# Redesigning a minibinder against the transketolase N-terminal subunit

Target, the transketolase N-terminal subunit: MNVNVRIRYLKNLCTQVRRDILRMVNNANSGHPGGSLGCTEFFVALYQEIMHYDPKKFSMEGKAEDHFFLSNGHISPVYYSVLARSGFFSIKELSSFRKLNSRLQGHPSVHGNLPGIRISSGSLGQGMSVSIGVAISKKLSKDNNSLIYSLHGDGELNEGQIWESVLYAGSKGIDNYIATVDYNRQQIDGNTDEVLPLGNLKKKFESFDWKVLEELKGNNIQKVINILKKAKNETGKGSPVIIILYTEMGYGVDFMVGNNVWHGKSPNEEELKKALFQLPETLGDFPKI

Starting minibinder: SIRAIFLKILRLLRRQLREAREILRDGERITDGEARNLEGSVALQADVVRDVDTRESRQIRRVGRQIIRVLRRILRRQRQ

A model of the two together, with the target as the first chain:
Amino acid sequence: MNVNVRIRYLKNLCTQVRRDILRMVNNANSGHPGGSLGCTEFFVALYQEIMHYDPKKFSMEGKAEDHFFLSNGHISPVYYSVLARSGFFSIKELSSFRKLNSRLQGHPSVHGNLPGIRISSGSLGQGMSVSIGVAISKKLSKDNNSLIYSLHGDGELNEGQIWESVLYAGSKGIDNYIATVDYNRQQIDGNTDEVLPLGNLKKKFESFDWKVLEELKGNNIQKVINILKKAKNETGKGSPVIIILYTEMGYGVDFMVGNNVWHGKSPNEEELKKALFQLPETLGDFPKI
Amino acid sequence: SIRAIFLKILRLLRRQLREAREILRDGERITDGEARNLEGSVALQADVVRDVDTRESRQIRRVGRQIIRVLRRILRRQRQ
Repeated sequence: MNVNVRIRYLKNLCTQVRRDILRMVNNANSGHPGGSLGCTEFFVALYQEIMHYDPKKFSMEGKAEDHFFLSNGHISPVYYSVLARSGFFSIKELSSFRKLNSRLQGHPSVHGNLPGIRISSGSLGQGMSVSIGVAISKKLSKDNNSLIYSLHGDGELNEGQIWESVLYAGSKGIDNYIATVDYNRQQIDGNTDEVLPLGNLKKKFESFDWKVLEELKGNNIQKVINILKKAKNETGKGSPVIIILYTEMGYGVDFMVGNNVWHGKSPNEEELKKALFQLPETLGDFPKI
Repeated sequence: SIRAIFLKILRLLRRQLREAREILRDGERITDGEARNLEGSVALQADVVRDVDTRESRQIRRVGRQIIRVLRRILRRQRQ
């Protein structure tokens, strides 16, 4: 494939995913657009370029396939959009986000049997231990070519329980696991820089025997692809891998970027129109039903 | 594949062209925001294929030009 055509296509896919996110949370009159917009490139890179899977043959066991776990489950709109556009289910189903009896709940859940989801996610704090358990299960079943990926919010790092999981994975050499922290410095209760300076974070993970990688341009699709490939190359060497990925919450919409209000506020009709004006349709909007 | 990408692009552009022709035929109006979004969509798709010369890339550019022509006619009528 022509690399330049592929990258330009992926940029247009990111634009379409951002339209999906905003339309989903507007249609539900609820949801979390900010983090979804900020993580768009991560999800597109992960599912389009990095993970090994077959969406037409999805099973819960996922033998010989990579698995992904979303720990910060409130950014489910970007996850659902990318799953649909990666072929796990019809984009028409995106209109059912947070609707009664929908497979697309506010947080991902295995109970709805939505293709592409193997791990339920809740509020912050528990996702890393679950991911490590799946990574161990892959080794025990001798599925040695599969990798486990997870995404965490930077607010999750303020929970003591995550550091217990970090200690465990490092000490046990869980090396088929790549965690990513979405570092956007925007959480409900303020700026995370004052609690966890950049230098200290890398040193903390390294002190627990993790391989630490950083990407400062987390909204540049090519750079996100590159750092995920670099992380894959660090697997199998006796240490878990973590990527500190710097993103801008609300990326792609001028009045949302860097504005903490949009962490959990859904756009009304007028705000939606202003946002979509900045995000041209590229791969077809899902129909409203 | 590159061809599969181009066919997805063509599917969208052909739908957009049909919709634009219906607006013109039926005497309907389009907002300035909708017009700019459609122009932006055409421009982004042309950018994907700008340095590729295949049957499909030529069709993408051709349909894109047709969309812009129809859009200009809609906007001209709205100013009357």

Every complex here was modelled, and the binding outcomes drawn from those models were predictions rather than measurements.

## L44->V and V48->A

The predicted binding call for L44->V with V48->A was a large loss against the starting design, which remained the current lead. On the binder's second helix, L44 had rested against target P280 and T282, and V48 against target R8. With both side chains shortened, the complex could not be modelled reliably. Lost hydrophobic packing was a plausible cause, though neither change was isolated.

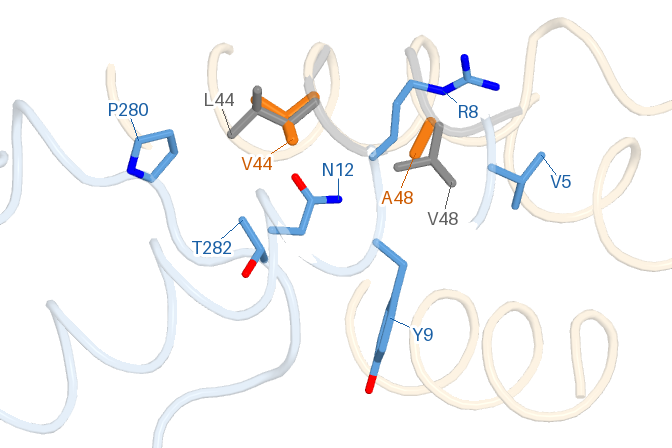
Binder changes L44->V and V48->A, with old side chains in gray, new ones in orange, and target residues including R8, N12, P280 and T282 in blue. The close-ups each come from a single predicted structure, whose polar contacts are dashed; the text follows the consensus of the predictions, so the two can differ.

## I2->W and L44->Y

In the prediction, the I2->W, L44->Y candidate seemed to bind far less strongly than the current lead. At the start of the binder's first helix, W2 traded target V5 for M1. Binder Y44 kept the leucine's packing and reached target N12 and T15, but its backbone hydrogen bond to N12 disappeared. The rings may have been too bulky to let the helices seat as before.

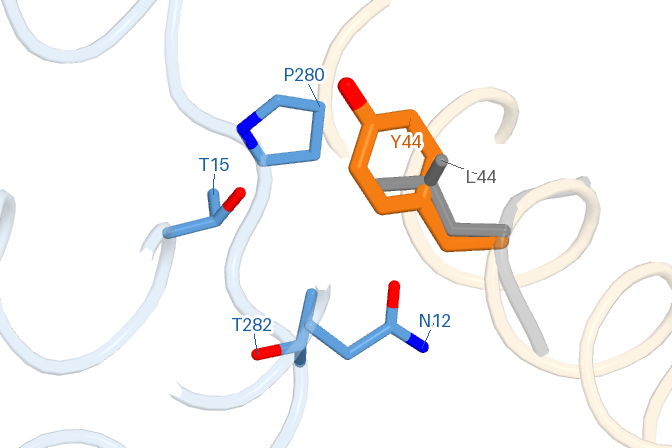
L44->Y beside target N12, T15, P280 and T282.

## I2->M and L44->I

I2->M with L44->I was predicted to leave the binder less able to bind. Binder M2 touched target M1 as well as V5, while I44 packed against target N12, P280 and T282 without the backbone bond to N12. Binder N37 also came off target P280, hinting that the beta-branched isoleucine had nudged the second helix.

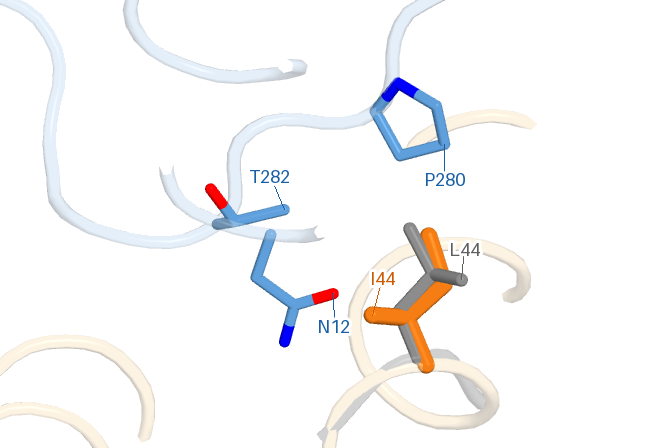
L44->I beside target N12, P280 and T282.

## F6->I and Q45->D

Carrying F6->I and Q45->D, the design was expected to be a much weaker binder than the current lead. Binder F6 had covered target V5, and binder Q45 had hydrogen-bonded to the backbone of target T282. The changes removed a ring from the first helix and put a short acid on the second, but no trustworthy pose emerged to show which mattered.

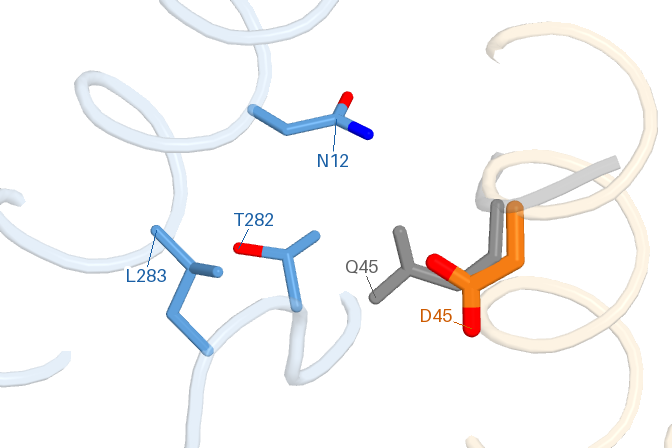
Q45->D laid onto the earlier design's pose, with target N12, T282 and L283.

## K8->Y

For K8->Y, the computed binding call was a large loss. On the binder's first helix, K8 had only grazed target Y9. The tyrosine packed against target L283 and hydrogen-bonded to its backbone, while binder L12 lost touch with target E281. These contacts did not explain so steep a fall.

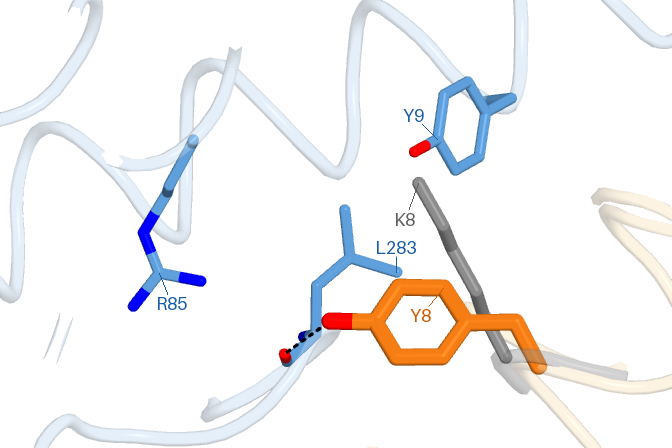
K8->Y with target Y9, R85 and L283.

## S41->A

As modelled, the S41->A candidate appeared to bind much less strongly than the current lead. S41, on the binder's second helix, had hydrogen-bonded to the backbone of target E281, whereas alanine merely brushed P280 and E281. Since only a hydroxyl was removed, that bond was probably an important anchor on the target's loop.

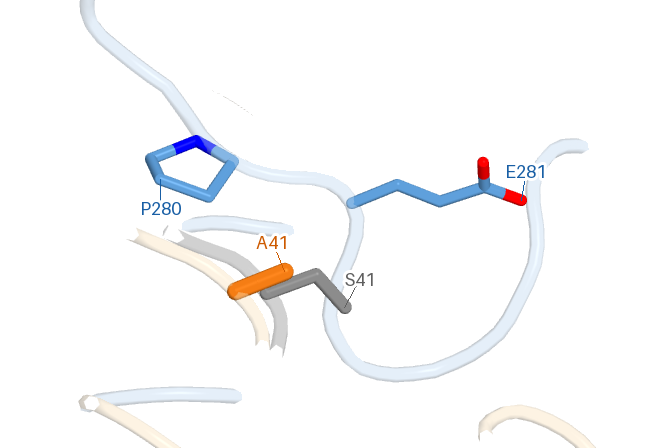
S41->A beside target P280 and E281.

## L12->F and R36->Q

L12->F with R36->Q was predicted to leave binding about as it was, and the current lead stayed. From the binder's first helix, F12 extended the leucine's coverage of target E281, T282 and L283 to G284. However, Q36 on the second helix largely gave up the arginine's contact with target F277, and binder R15 lost its salt bridge to target E281. Gains and losses may have cancelled.

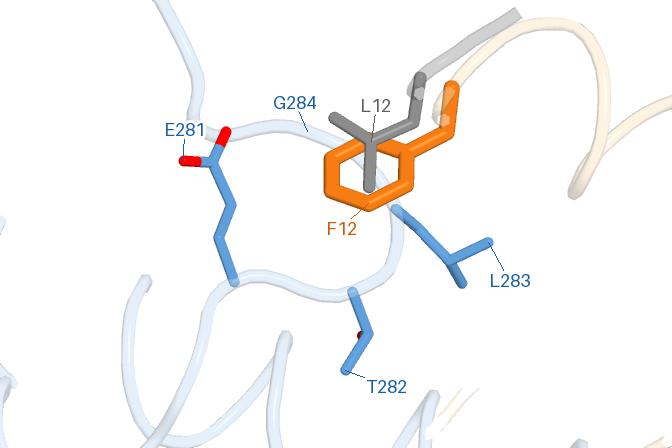
L12->F beside target E281 through G284.

## I2->E

With I2->E, the design was predicted to be a stronger binder, and it became the current lead. Binder E2 lay against target M1 instead of V5. Tryptophan had made the same switch in a candidate that fared badly, so the contact alone explained little. Glutamate generally suits the positive end of a helix dipole, which may have helped here.

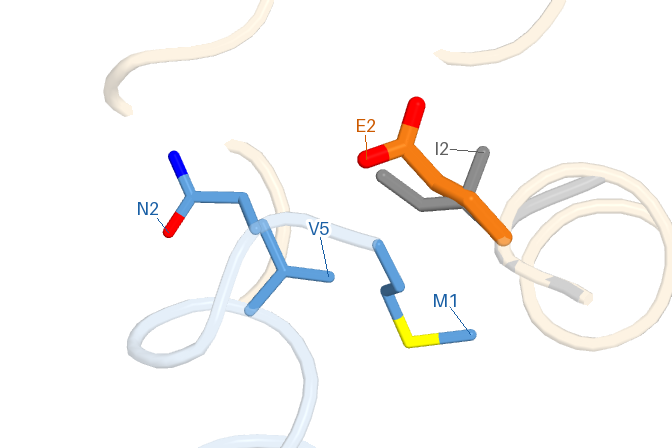
I2->E with target M1, N2 and V5.

## L12->F and E22->A

The predicted binding call for L12->F with E22->A was a gain, and both were carried forward. Binder F12 again spread across target E281 through G284, this time with the R15 salt bridge intact, although binder Q45 lost a hydrogen bond to target N12. Position 22, farther along the first helix, made no lasting target contact before or after. The broader ring was therefore the likelier contributor, but it was never tested alone.

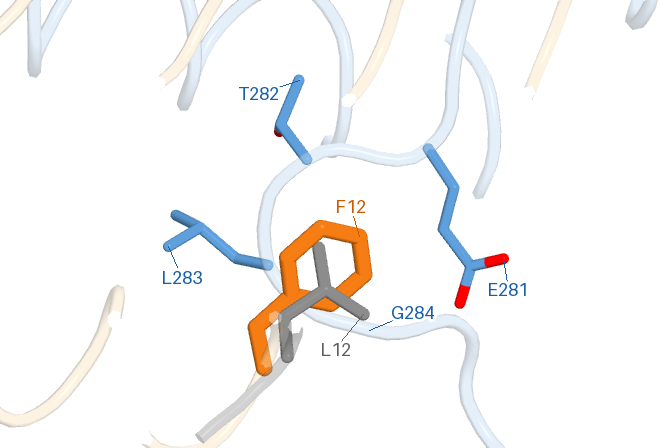
L12->F with target E281, T282, L283 and G284.

## Q16->K and Q45->S

The Q16->K, Q45->S candidate seemed in the model to bind more strongly, and it took over as the current lead. On the binder's first helix, Q16 had hardly reached target E281, whereas K16 lay along it and formed a salt bridge. Binder S45 gave up the glutamine's bond to the target T282 backbone, while neighbouring L44 picked up packing on T282, as in the starting design. The new charge pairing plausibly outweighed the lost bond, though the smaller serine may also have helped.

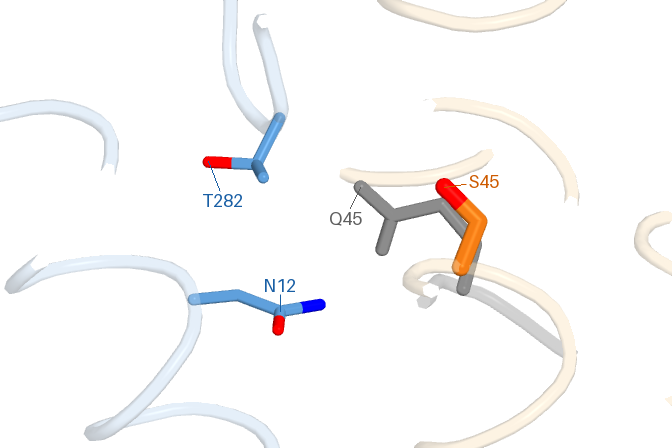
Q45->S beside target N12 and T282.

## F6->Y and S41->K

F6->Y with S41->K was expected to leave the binder far less able to bind. Binder Y6 scarcely met target V5, and K41 exchanged the serine's bond to the target E281 backbone for a salt bridge with its side chain. Binder K16 lost its packing on that glutamate, and N37 lost its hold on target L276 and P280. As with alanine, the result suggested that position 41 needed its small hydroxyl, although Y6 may have shared the blame.

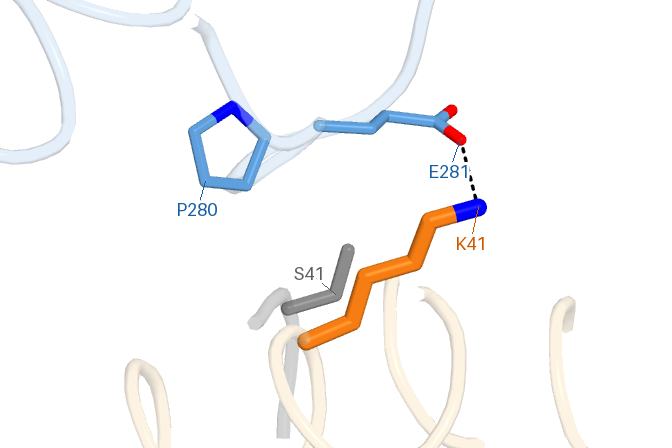
S41->K beside target P280 and E281.

## R15->Q and G33->A

Carrying R15->Q and G33->A, the candidate was computed to bind much like the current lead and was not kept. Binder Q15 abandoned the salt bridge to target E281, and K16 stopped packing there. On the second helix, the new methyl of A33 settled against target F277, perhaps compensating.

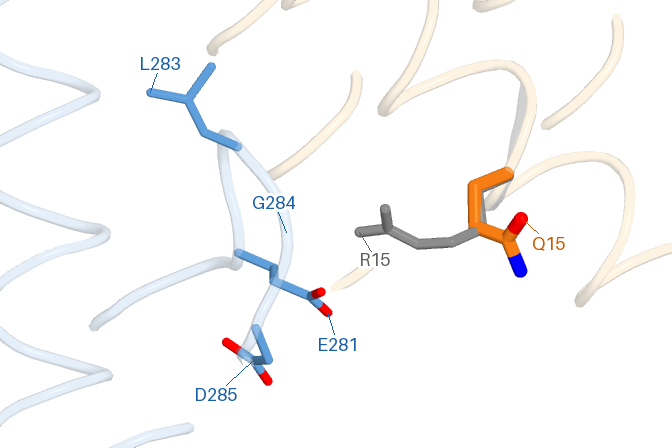
R15->Q with target E281, L283, G284 and D285.

## N37->F

The modelled binding call for N37->F was a loss. From the binder's second helix, N37 had hydrogen-bonded to the backbone of target L276 and E281. Phenylalanine instead packed against target F277, L279 and P280, and binder I5 gained contact with target R6. The added nonpolar contact apparently could not replace an amide that satisfied the loop's backbone.

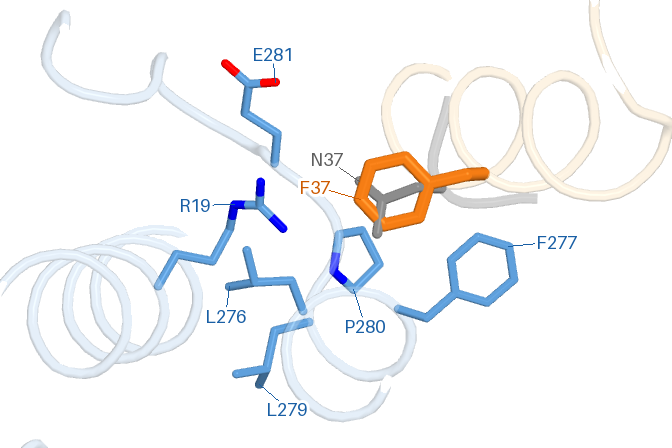
N37->F with target residues including L276, F277, L279, P280 and E281.

## E2->D and L44->R

In the prediction, the E2->D, L44->R candidate seemed to bind about as strongly as the current lead, which stayed. Binder D2 kept touching target M1 and hydrogen-bonded to the N2 backbone. Binder R44 left target P280 but added hydrogen bonds to N12, T15 and the K11 backbone. Unlike tyrosine and isoleucine, it preserved its own backbone bond to target N12, which may be why it was tolerated.

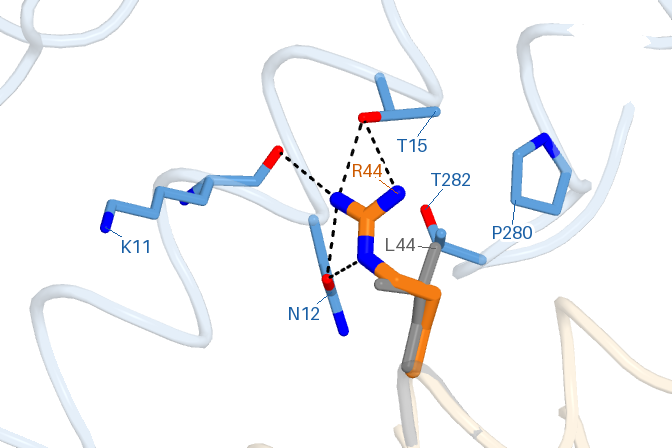
L44->R with target K11, N12, T15, P280 and T282.

## E2->D and F12->W

E2->D with F12->W was predicted to leave the binder less able to bind. Binder D2 now lay against target N2 and V5, W12 added a hydrogen bond to target E281, and binder K8 gained contacts with target Y9 and L283. Yet target E281 lost its salt bridge to binder R15 and its packing with K16. The larger indole may have crowded that site, though similar losses had been tolerated in the R15->Q candidate.

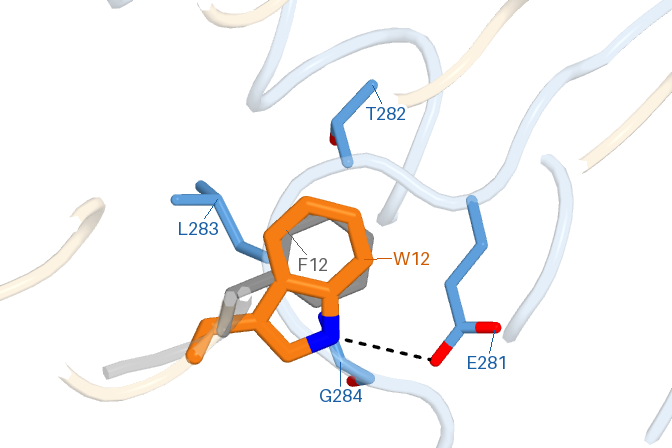
F12->W beside target E281 through G284.

## F12->R and N37->W

With F12->R and N37->W, the design was expected to be a far weaker binder than the current lead. No dependable complex was obtained. Binder F12 had covered the target loop while N37 held its backbone, so replacing the ring with a charge and the amide with an indole probably undermined both grips.

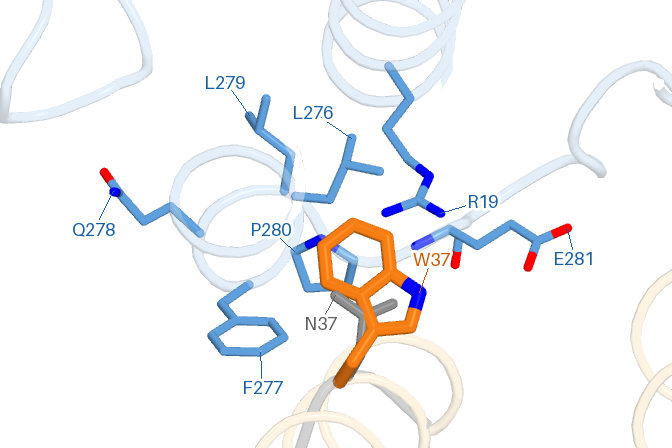
N37->W laid onto the earlier design's pose, with target R19 and L276 through E281.

## F12->S and R50->F

The computed binding call for F12->S with R50->F was a large loss. F50, in the binder loop after the second helix, stayed against target R8 while removing a close pairing of like charges. Binder S12 hydrogen-bonded to target E281 but surrendered the ring's packing, and the E281 backbone gained a bond to binder K16 while losing that to N37. Uncovering the target loop seemed the likelier cost.

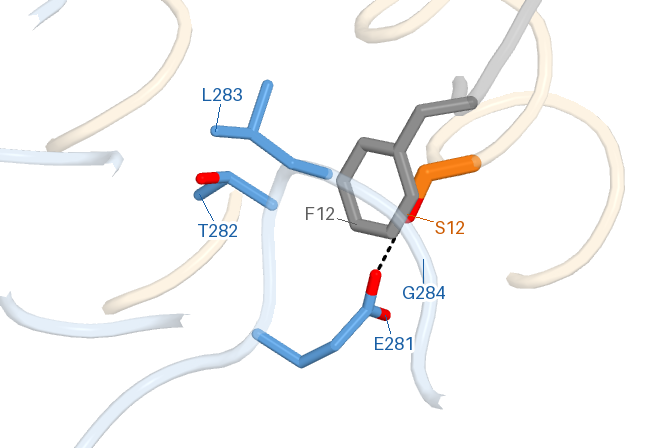
F12->S beside target E281 through G284.

## The resulting design

The best design came from the Q16->K, Q45->S candidate, which also carried I2->E, L12->F and E22->A. It was predicted to bind far better than the starting design, through a confidently modelled interface.

Final sequence: SERAIFLKILRFLRRKLREARAILRDGERITDGEARNLEGSVALSADVVRDVDTRESRQIRRVGRQIIRVLRRILRRQRQ

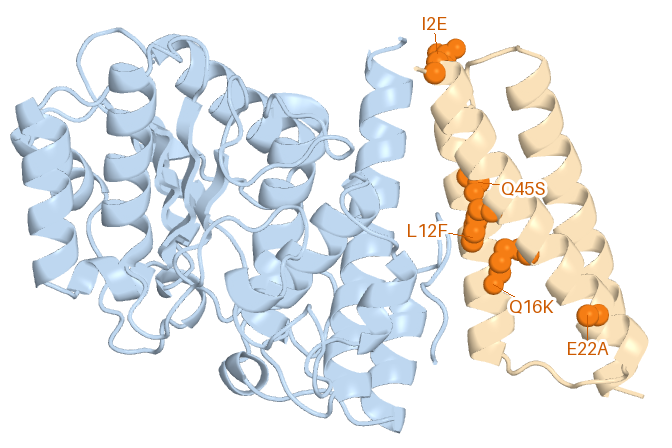
The whole final complex, with the target in pale blue, the binder in pale orange, and side chains that differ from the start as orange spheres.

## What this target wants from a binder

The predictions favored a close grip on the target loop from L276 to G284. The clearest evidence supported small polar side chains at binder N37 and S41, bonding to its backbone. Paired changes pointed to phenylalanine at binder position 12 to cover the loop, and lysine at 16, alongside R15, to meet target E281. Binder position 44 did best as leucine or arginine, with its backbone bonded to target N12.

Near the target's N terminus, the models favored an acid at binder position 2. The best design also kept binder I5 and F6 against target M1, Y9 and V5, and binder D47, V48, R50 and D51 around target R8, though none was tested alone.

The predictions disfavored aromatics at binder positions 8 and 37, losing the hydroxyl at 41, and shrinking 44 and 48 together. Candidates that replaced F6, or put serine, arginine or tryptophan at 12, also fared worse, always alongside another change. Extra contacts seldom paid when they displaced the hydrogen bonds made by binder positions 37, 41 and 44.